# Review of a nanobody against an Enterobacteriaceae recombinase family protein

The target is a recombinase family protein from Enterobacteriaceae, possibly a single domain of it.

Target sequence: MGTFGYVRVSSKDQKESRQIEALETLVDEILIDKASGKNADRPALKELMSKVRSGDTVRVKSVDRLARNTRDLLGILDELTTKGVRVEFIDNHMTFDDSPTSKFITTML

Starting nanobody, numbered sequentially along the chain: QVQLVESGGGLVQPGGSLRLSCAASGFLIDDAVVGWYRQAPGKQRELVARFIIEVITQYADSVKGRFTISGDNAKNTVYLQMNSLKPEDTAVYYCNADPGGVIYRNLAYDYWGQGTQVTVSS

Co-folded model of the target and the binder:
Amino acid sequence: MGTFGYVRVSSKDQKESRQIEALETLVDEILIDKASGKNADRPALKELMSKVRSGDTVRVKSVDRLARNTRDLLGILDELTTKGVRVEFIDNHMTFDDSPTSKFITTML
Amino acid sequence: QVQLVESGGGLVQPGGSLRLSCAASGFLIDDAVVGWYRQAPGKQRELVARFIIEVITQYADSVKGRFTISGDNAKNTVYLQMNSLKPEDTAVYYCNADPGGVIYRNLAYDYWGQGTQVTVSS
Repeated sequence: MGTFGYVRVSSKDQKESRQIEALETLVDEILIDKASGKNADRPALKELMSKVRSGDTVRVKSVDRLARNTRDLLGILDELTTKGVRVEFIDNHMTFDDSPTSKFITTML
Repeated sequence: QVQLVESGGGLVQPGGSLRLSCAASGFLIDDAVVGWYRQAPGKQRELVARFIIEVITQYADSVKGRFTISGDNAKNTVYLQMNSLKPEDTAVYYCNADPGGVIYRNLAYDYWGQGTQVTVSS
């Protein structure tokens, strides 16, 4: 079982540096994408989606760091939770998994 | 083939400055995580500074305000400017990198240079 962090960064802001430092203590590895406006090219997210397995956990600072919009978010969550991957959003205090309750909440979004 | 070559170490008096260089080949630093670690005799290797995909810089608390990490994409080289040096900065300084832009908790997954000695002594 592995624990993976995902970060999307847009600036040289020290707050982003501090969040990476905090995430390092919570995960085995951090995959990082550059944000560039409407950038659809997220190679680190694609790598993350392909390498995670059932029983793995993905931790992200917040929902907006994982997904560009609601449709994107629902697609990512469905793919991960269907694989048996637990997804945690640290700042939002939200967790998603393959449970019926979590899938019902994802559908309401 | 991935290679990292450190240079710029030496002997300096307290309060002095040094600039370390990490010349990279086999990958572009703009897509990588490149860091400087140091190891004093009998101590564990510790992170000094990290340059993350050209966007984020990180520093150990013990060096903040004194050390600056930067990159030169034309030379594919990462620098560590070390100012106001103290005897406790004495160590072998190692450059490391992940060409894929991943930060691993396990440092064995990274590529490492040979190290360069920095000695701060009266």

All structures and effects here are computed, not measured, and each outcome comes from comparing predicted interfaces.

Mutant 1 makes the replacements D30Y, Y104V and R105K in the starting design, the current lead. The binder's Asp30 makes a backbone hydrogen bond to target Lys34, Tyr104 rests against target Glu29, and Arg105 engages target Val27 and Asp28. The mutant is predicted to be a weaker binder and is dropped. Tyr30 keeps the bond, but Val104 only grazes the target, and Lys105 loses the Asp28 salt bridge and Val27 hydrogen bond. These CDR3 losses probably outweigh a new backbone bond from binder Ile53 to Lys34.

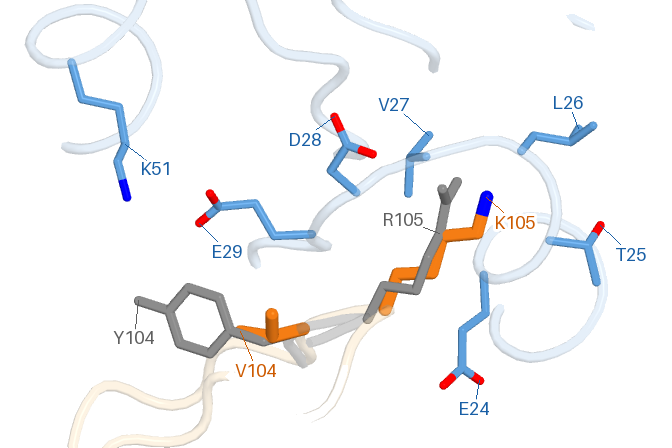
R105K and Y104V near target Val27, Asp28 and Glu29, with old side chains gray, new ones orange and target residues blue. Each close-up shows one of several predicted models, with close polar atoms joined by dashes; the description keeps to bonds found in a majority of the models.

Mutant 2 combines I53W, V102L and Y104Q. The binder's Ile53 lies against target Ile32 and Lys34, Val102 skims the target's Glu29–Leu31 strand, and Tyr104 meets Glu29. The predicted grip loosens sharply, and no reliable complex emerges. Tryptophan may be too bulky here, but its effect is not isolated.

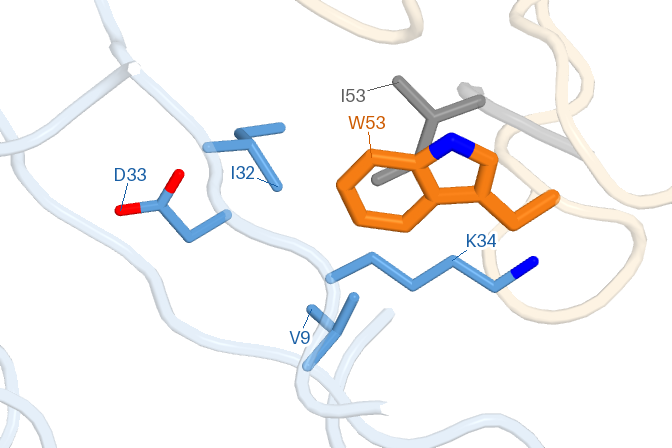
I53W beside target Ile32 and Lys34.

Mutant 3 carries R50H alone, at the CDR2 arginine that forms a salt bridge with target Glu24. Its predicted affinity comes out far behind the current lead, with no dependable binding position. Histidine is shorter and mostly uncharged, so it probably cannot pair with this helix glutamate.

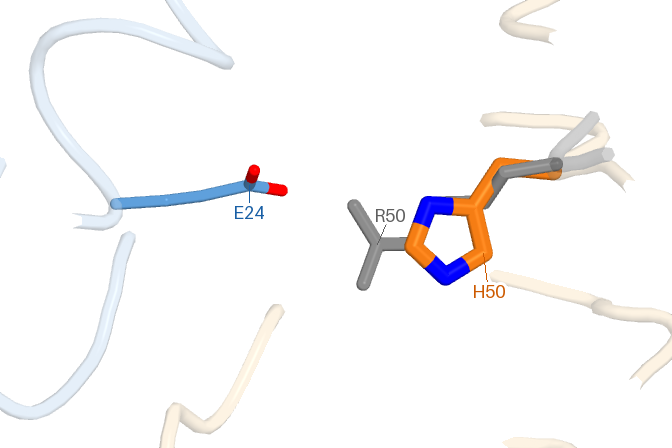
R50H with target Glu24.

Mutant 4 makes D30E, V55F and G101A. The binder's Asp30 bonds to target Lys34, Val55 contacts target Ser11 and Lys34, and Gly101 brushes target Ile30 and Ile32. It is modelled as a weaker binder and set aside. Glu30 keeps its bond, Phe55 trades Ser11 for Val9 and Lys12, Ala101 gains contact and a backbone bond with Ile32, and binder Glu54 meets Lys34. These mostly added contacts do not explain the decline.

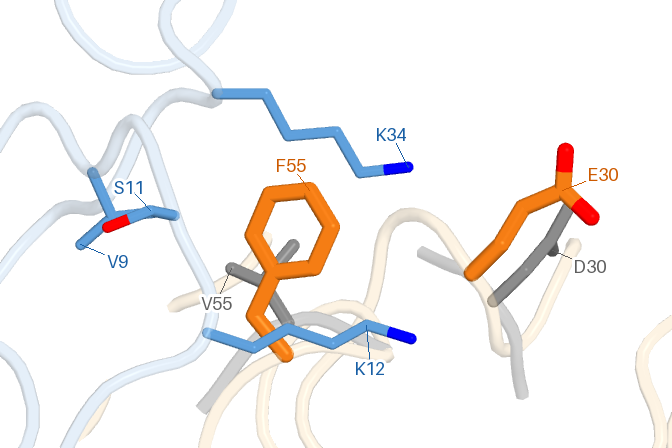
V55F and D30E near target Val9, Ser11, Lys12 and Lys34.

Mutant 5 changes CDR2 with R50D, E54N and T57Q. The binder's Arg50 pairs with target Glu24, while Glu54 lightly contacts target Lys12 and Lys34, and Thr57 target Gln14 and Ser17. The computed grip loosens greatly, leaving the placement uncertain. Asp50 would face Glu24 with a like charge, a plausible cause given mutant 3.

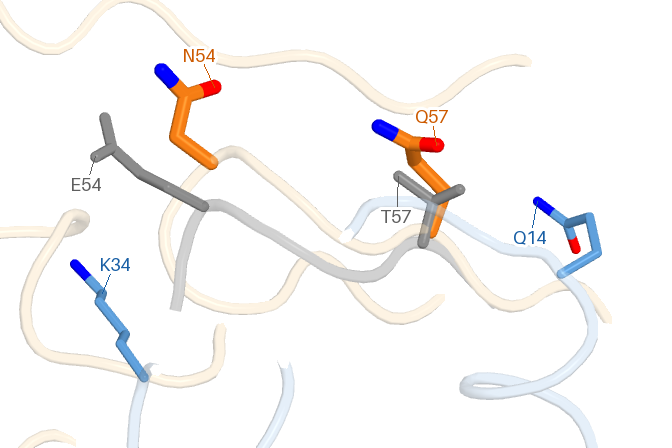
E54N and T57Q overlaid on the earlier design's pose, with target Gln14 and Lys34.

Mutant 6 combines E54Q, I103Y and R105S. The binder's Glu54 is peripheral, but Ile103 contacts target Glu24 and Ile32 and pairs its backbone with target Ile30, and Arg105 holds target Val27 and Asp28. Predicted affinity falls far behind, without a trustworthy complex. Tyrosine may crowd the strand pairing, and serine cannot form a salt bridge, though neither effect is isolated.

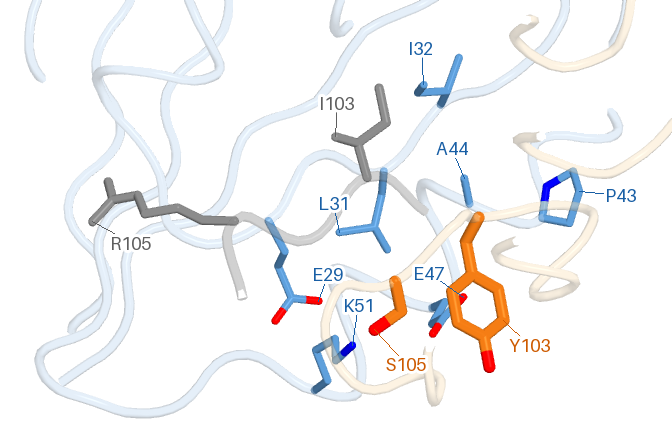
I103Y and R105S overlaid on the earlier design's pose, with target Glu29, Leu31 and Ile32.

Mutant 7 carries only D31G, at the CDR1 aspartate that forms a salt bridge with target Lys34. It is predicted to be a stronger binder and becomes the current lead. Gly31 makes no lasting target contact, so its contacts do not explain the gain. Glycine may let the loop settle more comfortably, and an exposed salt bridge often contributes little.

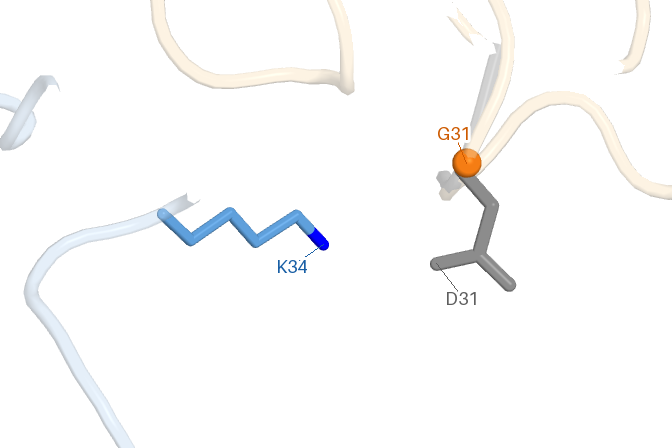
D31G with target Lys34.

Mutant 8 adds I52V, T57V and V102I to this lead. The binder's Ile52 rests on target Ile20, the Thr57 backbone now bonds to target Ser17, and Val102 skims the Glu29–Leu31 strand. The modelled grip loosens markedly, and no convincing arrangement is found. Shortening Ile52 may weaken a hydrophobic contact, but the replacements cannot be judged separately.

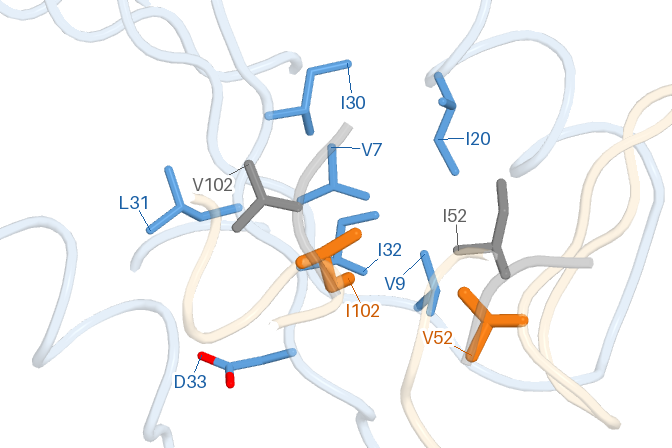
V102I and I52V overlaid on the earlier design's pose, with target Ile20, Ile30 and Leu31.

Mutant 9 makes V55L, Q58V and Y104R. The binder's Val55 contacts target Val9, Ser11 and Lys34, Gln58 bonds to the target's Ser17 backbone, and Tyr104 meets target Glu29. Predicted affinity comes out about even, so the lead stays. Leu55 loses Lys34, Val58 exchanges the hydrogen bond for contact with target Glu21, and binder Val102 settles against Glu29. Arg104 forms a salt bridge with Glu29 but sits near the positive target Lys51, so gains and losses may cancel.

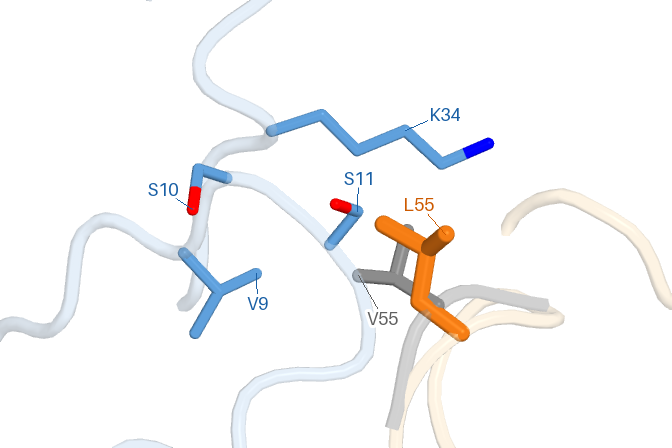
V55L near target Val9, Ser11 and Lys34.

Mutant 10 carries I56V alone, where the binder's Ile56 lies against target Val9 and Ser17. It is predicted to be a much weaker binder than the current lead, with no settled position on the target. The contacts do not explain so large an effect from removing one methyl group.

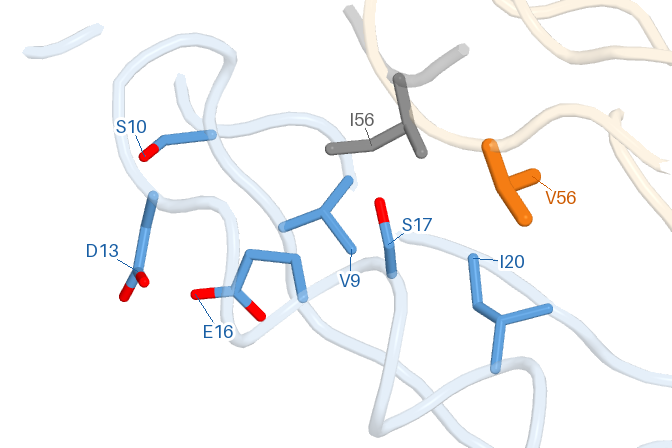
I56V among target Val9, Glu16, Ser17 and Ile20.

Mutant 11 combines V55L, Q58V and V102I. The binder's Val55 contacts target Val9, Ser11 and Lys34, Gln58 bonds to target Ser17, and Val102 skims the Glu29–Leu31 strand. The predicted grip loosens severely, and the complex is unreliable. Mutant 9 tolerates the first two replacements, so either its Arg104 compensates for them or Ile102 is unfavorable in this combination.

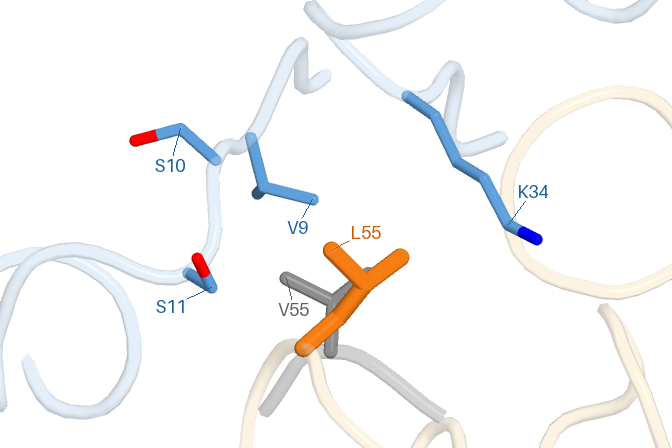
V55L overlaid on the earlier design's pose, with target Val9, Ser11 and Lys34.

Mutant 12 carries only R105H. The binder's Arg105 hydrogen-bonds to the target's Val27 backbone and meets target Asp28 through a salt bridge, close contact and a backbone bond. Computed affinity comes out far behind, with no credible placement. This acidic loop seems to need arginine's reach and charged, hydrogen-bonding tip, since even lysine loses the salt bridge in mutant 1.

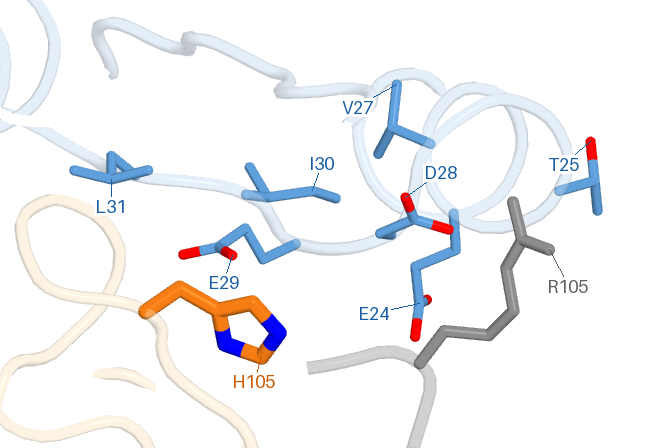
R105H overlaid on the earlier design's pose, with target Val27 and Asp28.

Mutant 13 makes D30S, I53L and D98N. The binder's Asp30 bonds to target Lys34, Ile53 contacts target Ile32 and Lys34, and Asp98 has no consistent partner. It is predicted to be a stronger binder and becomes the current lead. Ser30 keeps the backbone bond, Leu53 retains both contacts and adds a backbone bond to Lys34, and binder Gln58 gains another hydrogen bond to target Ser17. Leucine may fit better, or shedding negative charge may suit this largely acidic surface, but no replacement can take sole credit.

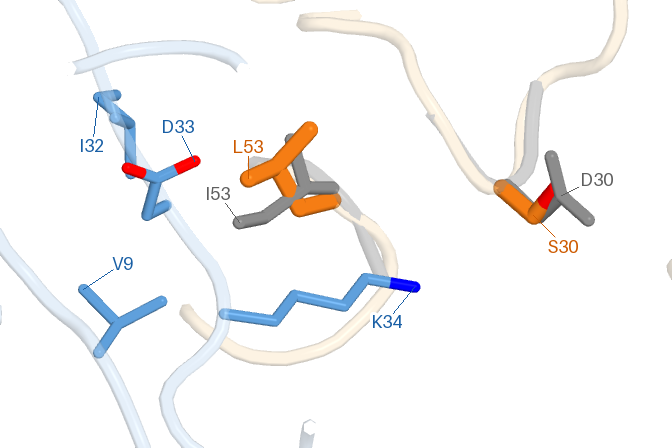
I53L and D30S near target Ile32 and Lys34.

Mutant 14 adds V102I, R105I and Y109L to the new lead. The binder's Val102 skims the Glu29–Leu31 strand, Arg105 holds target Val27 and Asp28, and Tyr109 has no regular target contact. The expected grip loosens greatly, and the lead stays. Ile102 reaches target Leu31, and Leu109 remains uninvolved. Ile105 contacts target Glu24 and Asp28 and keeps the backbone pairing, but loses the salt bridge and Val27 bond, the likeliest cause. Binder Leu53 also loses its Lys34 bond, and Ile103 its Glu24 contact.

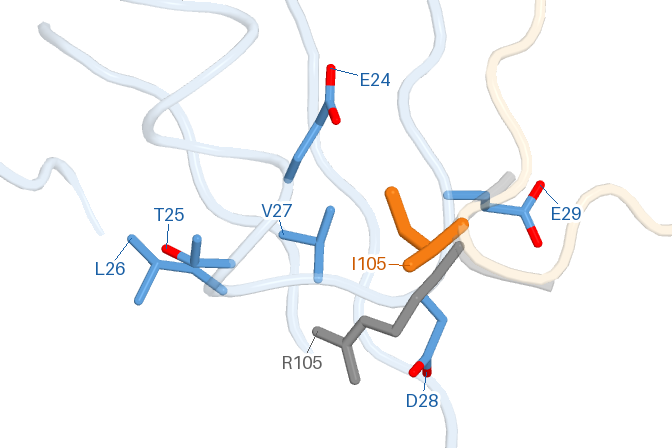
R105I near target Glu24, Val27 and Asp28.

Mutant 15 carries V55L alone, where the binder's Val55 contacts target Val9, Ser11 and Lys34. Predicted affinity comes out roughly even, and the lead is kept. Leu55 retains Val9 and exchanges the others for target Ser10, while binder Ile56 loses target Glu16. The target's loop apparently accommodates the larger side chain without rewarding it.

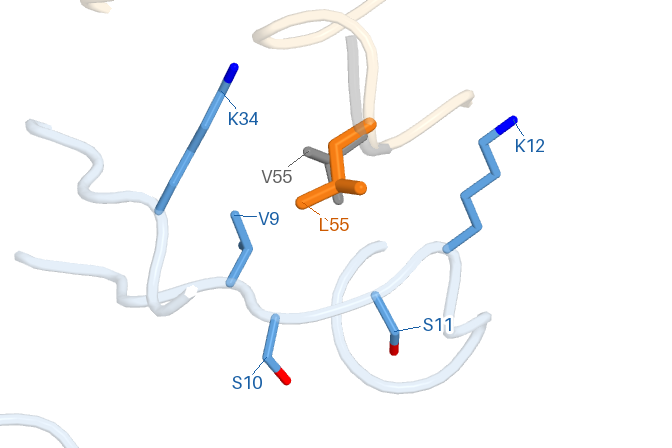
V55L near target Val9, Ser10, Ser11 and Lys34.

Mutant 16 applies I56V to the current lead, whose Ile56 contacts target Val9, Lys12, Glu16 and Ser17. Its predicted binding is essentially no different, and it is not adopted. Val56 loses only Lys12, binder Val55 gains target Ser10, and binder Gln58 gives up its added Ser17 bond. The contrast with mutant 10 suggests that this lead better absorbs a small loss of packing.

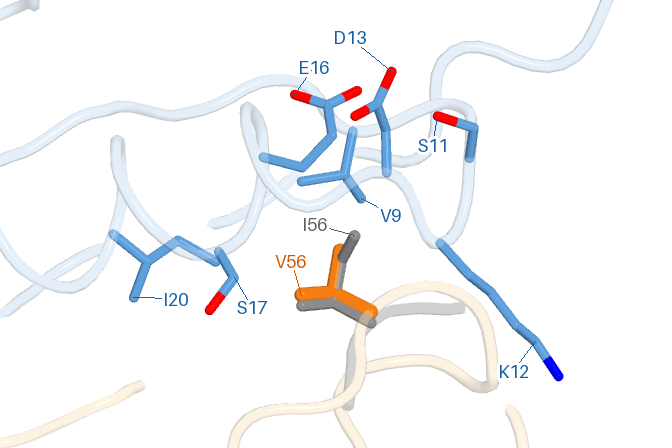
I56V among target Val9, Lys12, Glu16 and Ser17.

Mutant 17 carries only V102I, where the binder's Val102 skims the target's Glu29–Leu31 strand. The modelled grip neither tightens nor loosens appreciably, so the lead stays. Ile102 leans on target Leu31, while binder Ile56 loses target Lys12. Its neutrality here suggests that the companion replacements, or the earlier background, account for the declines in mutants 8, 11 and 14.

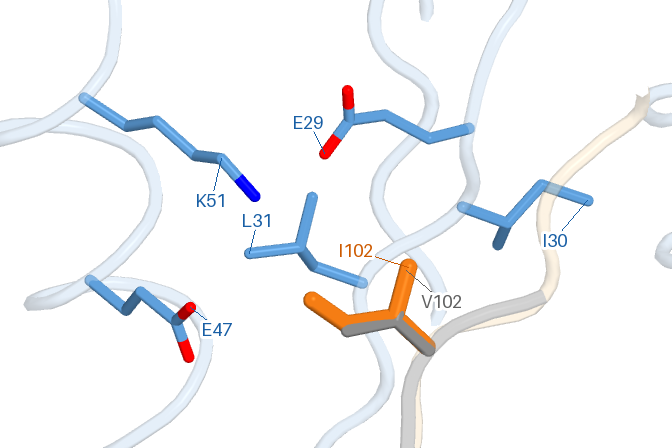
V102I beside target Glu29, Ile30 and Leu31.

Mutant 18 combines R50Q, I52T and G101N. The binder's Arg50 pairs with target Glu24, Ile52 rests on target Ile20, and Gly101 brushes target Ile30 and Ile32. Predicted affinity comes out far behind, with no dependable complex. Losing the Arg50 charge again is a likely cause, although polar threonine facing Ile20, or crowding by asparagine, could contribute.

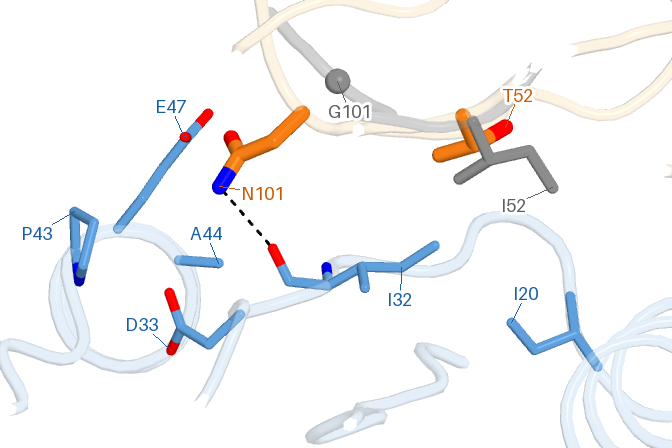
G101N and I52T near target Ile20 and Ile32.

Mutant 19 makes L53A, I56V and I103L. The binder's Leu53 contacts target Ile32 and bonds to Lys34, Ile56 spans target Val9, Lys12, Glu16 and Ser17, and Ile103 contacts target Glu24 and Ile32. It is predicted to be a weaker binder and is dropped. Ala53 only touches Lys34, Val56 loses Lys12 and Glu16, and Leu103 shifts from Ile32 to Ile30 while keeping its backbone pairing. Since I56V alone is neutral in this lead, uncovering the hydrophobic Ile32 is the more likely cause.

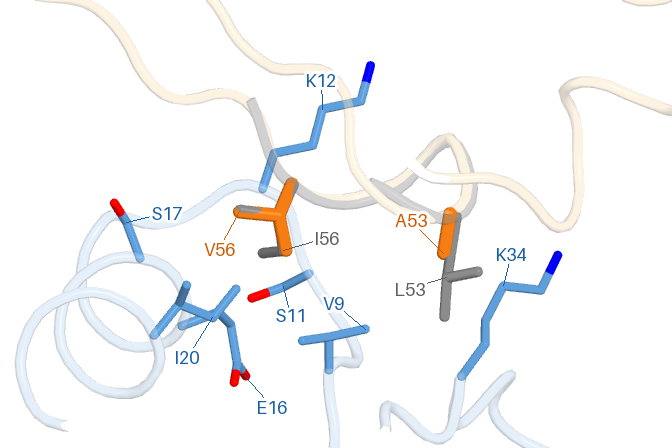
I56V and L53A near target Val9, Glu16, Ser17 and Lys34.

The best design is mutant 13, which carries D30S, D31G, I53L and D98N. It is predicted to bind far better than the starting nanobody, and its interface is modelled with confidence.

Final sequence: QVQLVESGGGLVQPGGSLRLSCAASGFLISGAVVGWYRQAPGKQRELVARFILEVITQYADSVKGRFTISGDNAKNTVYLQMNSLKPEDTAVYYCNANPGGVIYRNLAYDYWGQGTQVTVSS

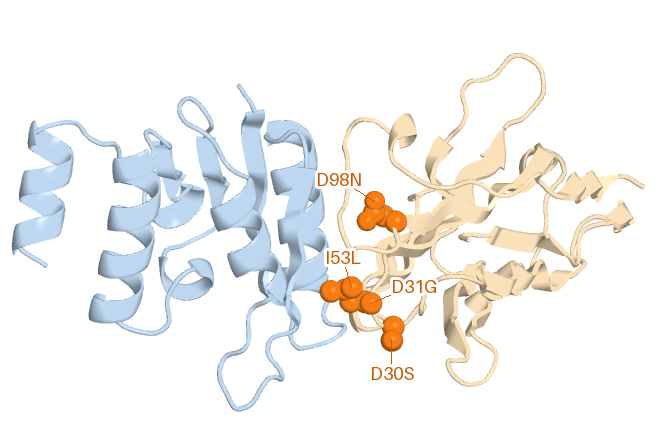
The final complex, with the target pale blue, the binder pale orange and side chains that differ from the start as orange spheres.

The predictions favor a binder with arginine at positions 50 and 105, facing target Glu24 and Asp28. Every mutant that replaces either fares worse, and histidine alone at either position is strongly disfavored. Between these charged anchors, they favor medium-sized aliphatic side chains: Ile52 on target Ile20, Leu53 and Ile103 on target Ile32, and Val55 and Ile56 around target Val9. Hydrogen bonds complete the interface, from the backbones of binder residues 30 and 53 to Lys34, from those of 103 and 105 to Ile30 and Asp28, and from Gln58 to Ser17. Tyr104 covers target Glu29.

In CDR1, the predictions prefer glycine at 31 to the salt-bridging aspartate, while serine at 30 and asparagine at CDR3 position 98 are supported only together with Leu53. Leu55, Val56 and Ile102 are each tolerated in the final design without benefit, though Val56 is strongly disfavored in an earlier lead. On the less direct evidence of combined replacements, it is best to avoid aromatic bulk at 53, 55 and 103, alanine at 53, and smaller or polar residues at 52.